# Fitting a nanobody to ribonuclease VapC

This site on the bacterial ribonuclease VapC poses a mixed chemical problem. Its helices and loops place nonpolar side chains beside charged ones, so a binder must cover greasy surface without stripping water from charges that then have no partner.

Target sequence: MVFVDTSAFLARYLRNDQFHGAALTIWRGLERSEARLYTSNFVLDETLTLLGRRANYAFAAERGAAIYASQALRILRPDEADERVALELFAKYADQRVSFTDAVSFALMRRHRLERAFSFDRHFAHAGFAVVDN

Starting nanobody (VHH) sequence: QVQLQESGGGLVQPGGSLRLSCAASGFTSIIGFLSWVRQAPGEGREWVSSIWIGDSPTYYADSVKGRFTIARDNVKNTLYLLMDSLKSDDTAVYYCAKSRRFPETSDAIDYWGQGTQVTVSS

The predicted pose of the binder on its target:
Amino acid sequence: MVFVDTSAFLARYLRNDQFHGAALTIWRGLERSEARLYTSNFVLDETLTLLGRRANYAFAAERGAAIYASQALRILRPDEADERVALELFAKYADQRVSFTDAVSFALMRRHRLERAFSFDRHFAHAGFAVVDN
Amino acid sequence: QVQLQESGGGLVQPGGSLRLSCAASGFTSIIGFLSWVRQAPGEGREWVSSIWIGDSPTYYADSVKGRFTIARDNVKNTLYLLMDSLKSDDTAVYYCAKSRRFPETSDAIDYWGQGTQVTVSS
């Protein structure tokens, strides 16, 4: 079970991303192992917005449609209690410049007992999750 | 395979300085923590310092803050520990380590080097 963060999506879809090659390797490994993949609607909001800005909005819309149609990826949605936990985590990590999207991801991962993250950012590893590597 | 090889240990007087090096090879990943962990004779392993791969924030144990500096040379793929104001309590085998999680405990470490001895004595 692996939680997929914004940086993992961006690295896959943007050829000029510094992590593009590493991302393709990790994505292929997860597909071959038939790993159960999770993300959140907050991550997808951030992802699609950034894809639109860094590539173009037609591309972002096409990728969004494919992500929402995927049967290999479950989209988690925080409830109000998750959002309150996320606010506490956001305050806890303020000096580390952790985004609110990351804080929501941490809250969802804790509630769903997800220990592994696909992310190129230090924040998941610093929070105690194991980042997926090659 | 990830391989970590420490060097630069030796005998030094109290108040002296030493620079440890760790040559890292066998990984193409640019994510995770590189760390120094030490073990004094008859003691458990003690986390000393960490850096996120890519020259991101550094982290230090309270016992070494202000005296030790962790650094990485991305070109040479080498991790350093610059040790100043050394004390006899710093006598230990120093290990280079790589982890996918922040290494609060030794169990979080995925790869270990072989260690280099640092001895601080008058």

Every structure and every change in binding here is predicted, not measured. Numbering runs sequentially along each chain, without an antibody scheme. Each variant is made from, and compared with, the working design, meaning the best so far. VapC residues are marked as the target's; all others belong to the nanobody, whose binding loops are CDR1, CDR2 and CDR3.

## 1. F102L

In CDR3, F102 rests against target H126 and forms a backbone hydrogen bond with target A125. The F102L variant's predicted grip is far looser than before. No reliable bound structure emerges. The ring may matter in this starting context, but that is only an inference. F102 stays.

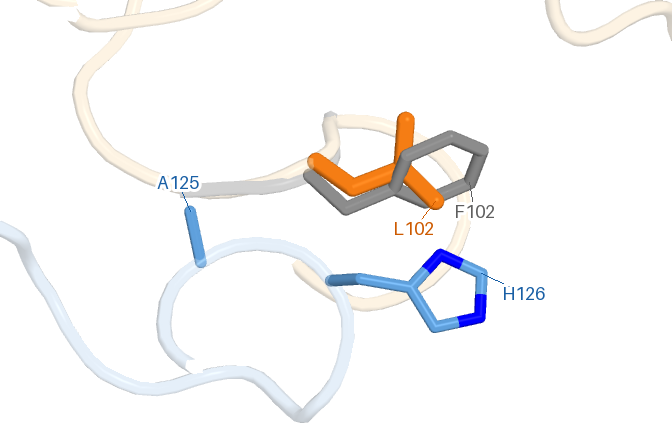
F102L beside target A125 and H126, with the old side chain gray, the new one orange and target residues blue. Only one of the repeated predictions is pictured each time, with dashes for its possible hydrogen bonds; the text counts only contacts that most of the models share.

## 2. W52Y

W52, in CDR2, lies across target D121, R122, A125 and V131. Once W52Y is made, the modelled interaction is severely undermined. The nanobody cannot be placed with confidence. Tyrosine is aromatic too, but probably too small to cover the same patch, and W52 is kept.

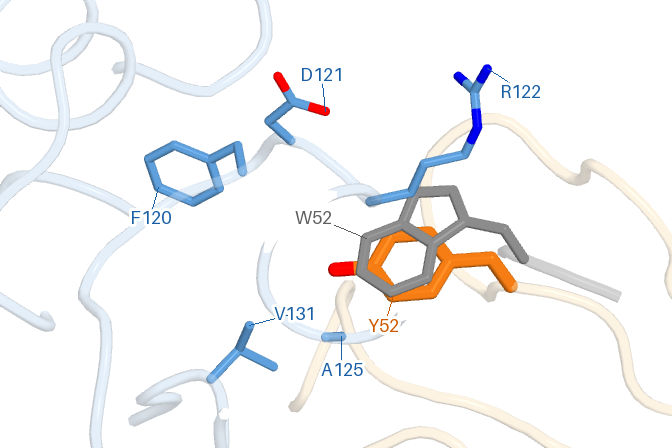
W52Y with target F120, D121, R122, A125 and V131.

## 3. S29N and R101H

S29, in CDR1, only grazes target D133. R101, in CDR3, forms a salt bridge with target E115, hydrogen-bonds to the backbone of target G128 and touches target A130. With S29N and R101H, predicted binding suffers greatly. The new contacts are uncertain. Histidine is shorter and mostly neutral, so a lost salt bridge is plausible, though neither substitution is tested alone. Both are dropped.

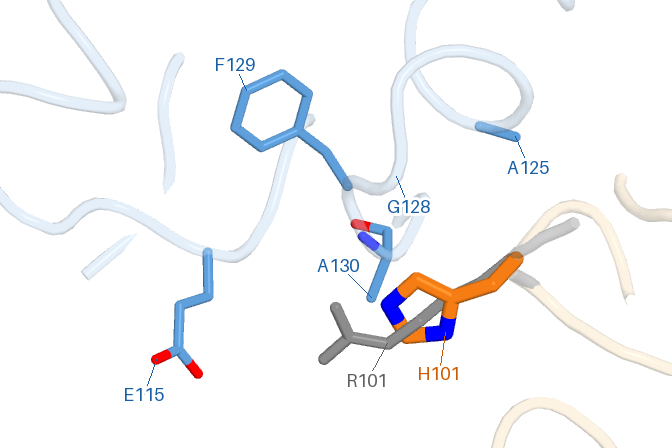
R101H with target E115, G128 and A130.

## 4. W52E

W52E puts a carboxylate where the indole covers target D121, R122, A125 and V131. Carrying it, the binder is expected to interact far more weakly than the working design. There is no dependable structure to inspect, but glutamate offers little nonpolar surface and might repel target D121. Tryptophan remains.

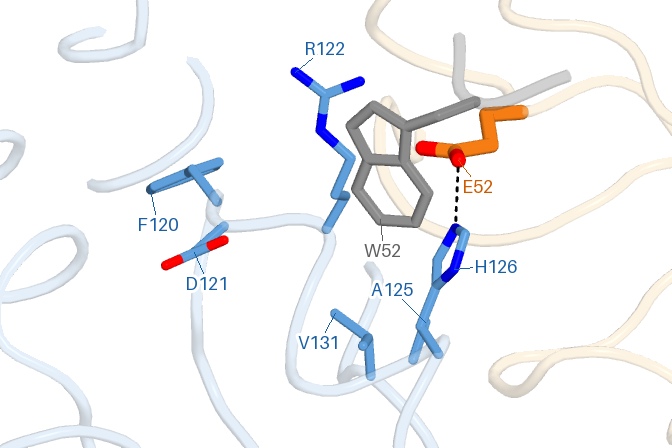
W52E with target D121, R122, A125 and V131.

## 5. Y59R

Y59, in CDR2, leans on target H126. The Y59R variant's computed grip is looser than before. Its placement is unresolved; losing the ring, or adding positive charge near target R122, could be responsible. Y59 is retained.

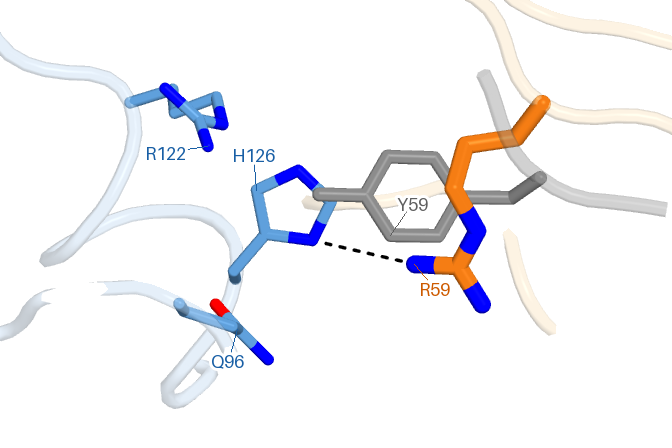
Y59R with target Q96, R122 and H126.

## 6. I31E and R100W

I31, in CDR1, nestles against target F120, V131 and D133. R100, in CDR3, touches target A130 and D133 and pairs its backbone with that of target V131. Once I31E and R100W are made, the predicted interaction is badly undermined. No clear binding arrangement results. A negative charge beside nonpolar residues and an aspartate seems costly, although the bulky tryptophan could also contribute. Neither is kept.

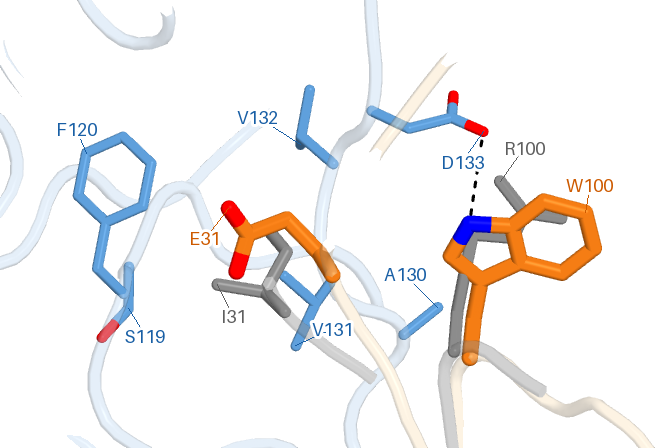
I31E and R100W with target F120, A130, V131 and D133.

## 7. F33L and R100F

F33, in CDR1, covers target A125 and H126, while R100 runs along target A130, V131 and D133. With F33L and R100F, modelled binding suffers heavily. Lacking a trustworthy structure or single substitutions, we cannot separate the loss of one ring from the addition of another. The working design is unchanged.

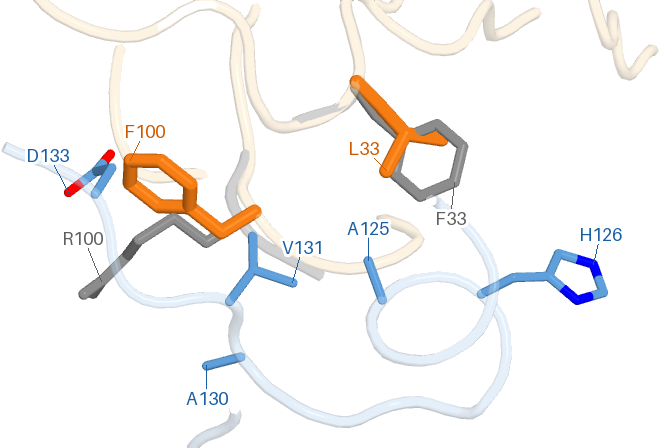
F33L and R100F laid onto the earlier design's pose, with target A125, H126, A130, V131 and D133.

## 8. F33V and R100Y

F33V shrinks the side chain over target A125 and H126, and R100Y replaces the arginine beside target A130 and D133 with a phenol. Carrying both, the binder forms a far weaker predicted interaction than the working design. Its contacts cannot be assigned. Valine may leave a gap where the ring sits, but this pair cannot establish that. The variant is set aside.

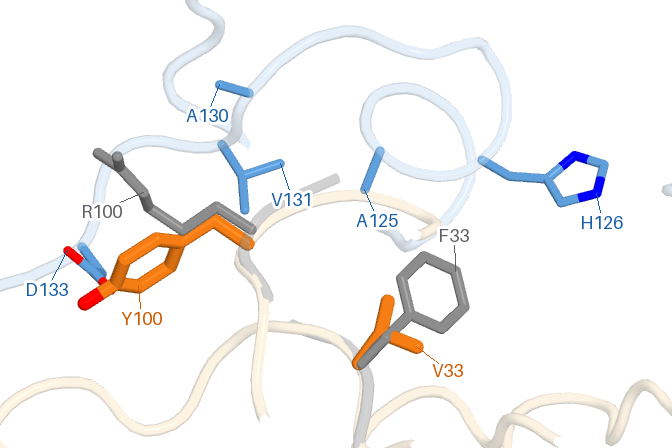
F33V and R100Y laid onto the earlier design's pose, with target A125, H126, A130, V131 and D133.

## 9. S56Y and R101F

S56, in CDR2, has no consistent partner, whereas R101 engages target E115, G128 and A130. With S56Y and R101F, the variant's expected grip is much looser than before. The bound geometry is again uncertain. Phenylalanine cannot supply arginine's salt bridge or side-chain hydrogen bonds, a likely cost, though S56Y may share the blame. Both are discarded.

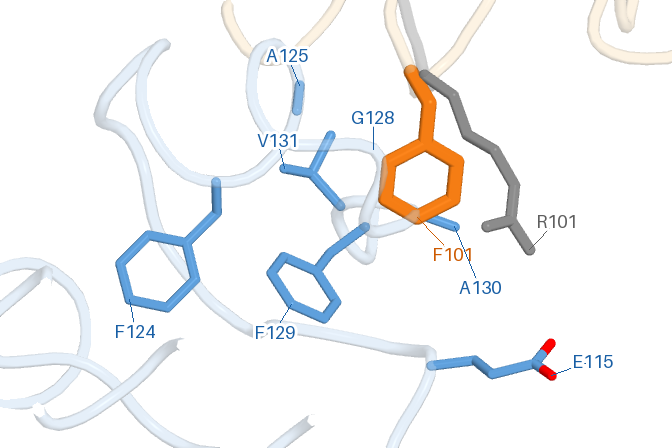
R101F laid onto the earlier design's pose, with target E115, G128 and A130.

## 10. G54I and R100Y

G54, in CDR2, makes no lasting contact, and R100 meets target A130, V131 and D133. Once G54I and R100Y are made, the predicted interaction is strengthened, and this becomes the working design.

I54 reaches target F19 and F120, whose rings suit its hydrocarbon side chain. Y100 keeps the backbone bond to target V131, lies against target A130, V131 and D133, and adds a hydrogen bond to that aspartate. Either substitution could supply the gain. Since variant 8 also carries R100Y, F33V now looks the likelier problem there.

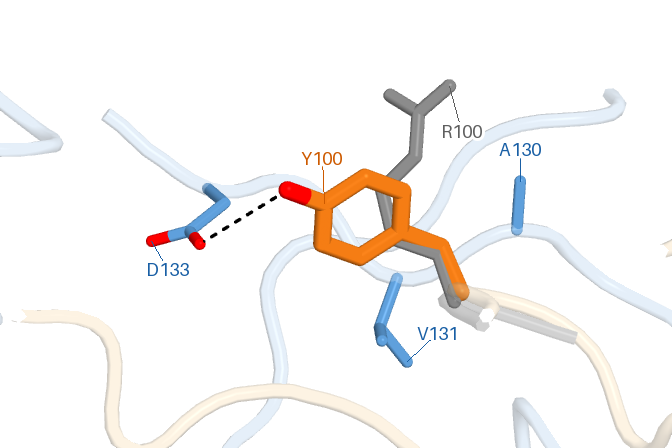
R100Y with target A130, V131 and D133.

## 11. F102L

F102L returns in the new background, again replacing the ring against target H126. This time, computed binding is essentially unaffected, and F102 stays. Leucine preserves both that contact and the backbone bond to target A125. The contrast with variant 1 suggests that better anchoring elsewhere makes the ring dispensable.

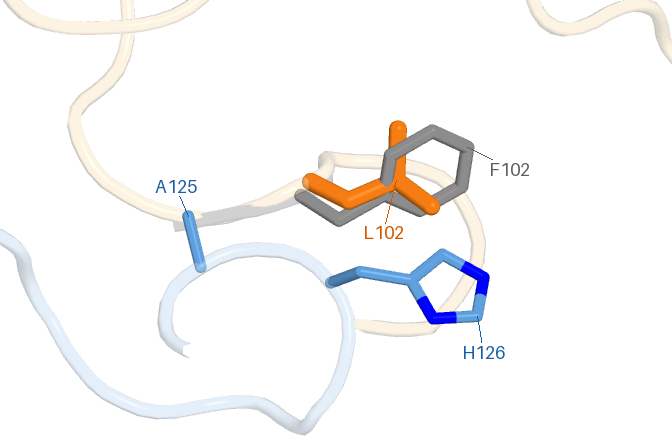
F102L with target A125 and H126.

## 12. I54S and Y100S

Serines replace I54, which touches target F19 and F120, and Y100, which spans target A130, V131 and D133. Carrying them, the binder forms a weaker modelled interaction than the working design. S54 has no stable contact, while S100 keeps the backbone bond and its neighbours, target A130 and V131, but loses target D133. Serine is probably too short, though the cost cannot be divided between the positions. I54 and Y100 remain.

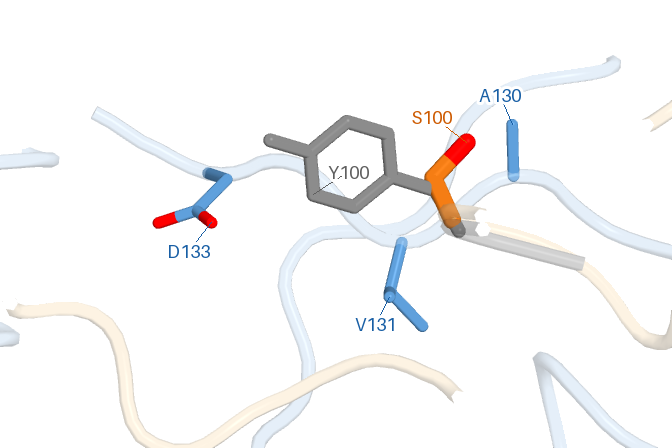
Y100S with target A130, V131 and D133.

## 13. T105V

T105, in CDR3, has no regular contact with the target, and T105V exchanges its hydroxyl for a methyl group. The variant's predicted grip is tighter than before, so V105 joins the working design. Valine only brushes target H126 and G128, which hardly explains the gain. An effect on loop shape is possible.

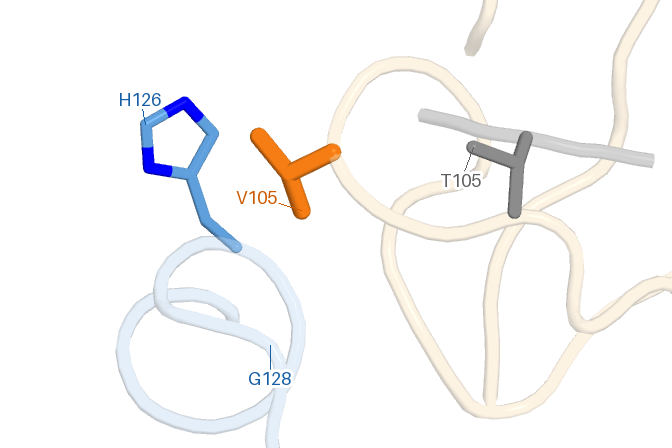
T105V with target H126 and G128, the old binder laid onto the new pose.

## 14. Y100R

Y100R restores the original arginine where tyrosine touches target A130 and V131 and hydrogen-bonds to target D133. Once it is made, the computed interaction is greatly undermined, and Y100 is kept.

Arginine retains only the contact with target A130 and the backbone bond to target V131. Nearby, I31 loses target D133, while S29 settles against it and I30 gains target A22. This single substitution shows that tyrosine matters here, probably through ring packing and its hydrogen bond. A nearby opposite charge does not guarantee arginine a salt bridge.

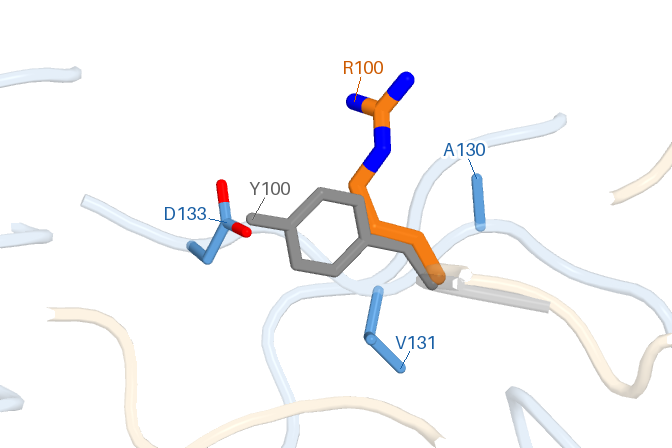
Y100R with target A130, V131 and D133.

## 15. P57V

P57, in CDR2, sits against target R122. With P57V, predicted binding improves, and the substitution is carried forward. Valine keeps the same contact, and D55 gains a salt bridge with target R122. Removing proline's backbone constraint may let the loop bring these charges together.

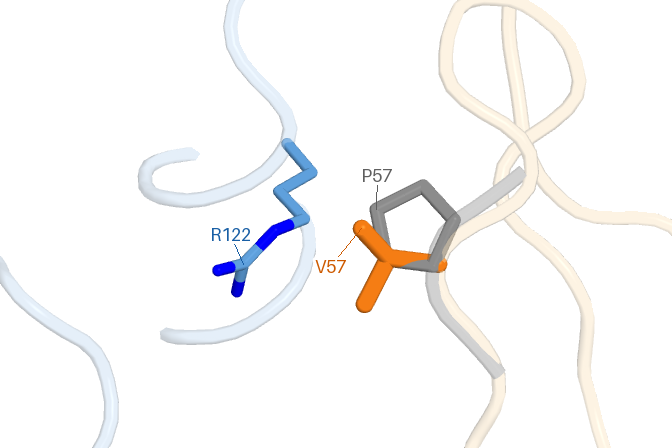
P57V with target R122.

## What this target wants

The best design overall combines G54I, P57V, R100Y and T105V. It has a confidently modelled interface and is predicted to bind far better than the starting nanobody.

Final sequence: QVQLQESGGGLVQPGGSLRLSCAASGFTSIIGFLSWVRQAPGEGREWVSSIWIIDSVTYYADSVKGRFTIARDNVKNTLYLLMDSLKSDDTAVYYCAKSYRFPEVSDAIDYWGQGTQVTVSS

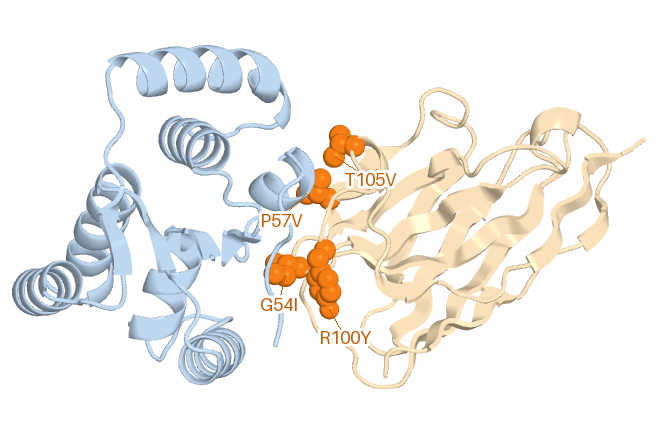
The final complex, with the target pale blue, the binder pale orange and side chains that differ from the start as orange spheres.

The predictions favor broad aromatic contact: tryptophan at 52 across target D121, R122, A125 and V131, and tyrosine at 100 along target V131 and D133. They also favor tyrosine at 59, which in the final model touches target H126 and hydrogen-bonds to target Q96 and R122. Valine is preferred at 57, alongside the salt bridge from D55 to target R122, and at 105, for less clear reasons.

Paired substitutions give more tentative support to isoleucine at 31 and 54 near target F120, phenylalanine at 33 over target A125 and H126, and arginine at 101 facing target E115. Position 102 contributes a backbone bond and accepts leucine only in the stronger of the two backgrounds tried.

The predictions argue against smaller or acidic side chains at 52 and arginine at 59 or 100. Less firmly, they discourage an acid at 31, a smaller residue at 33 and giving up the positive charge at 101.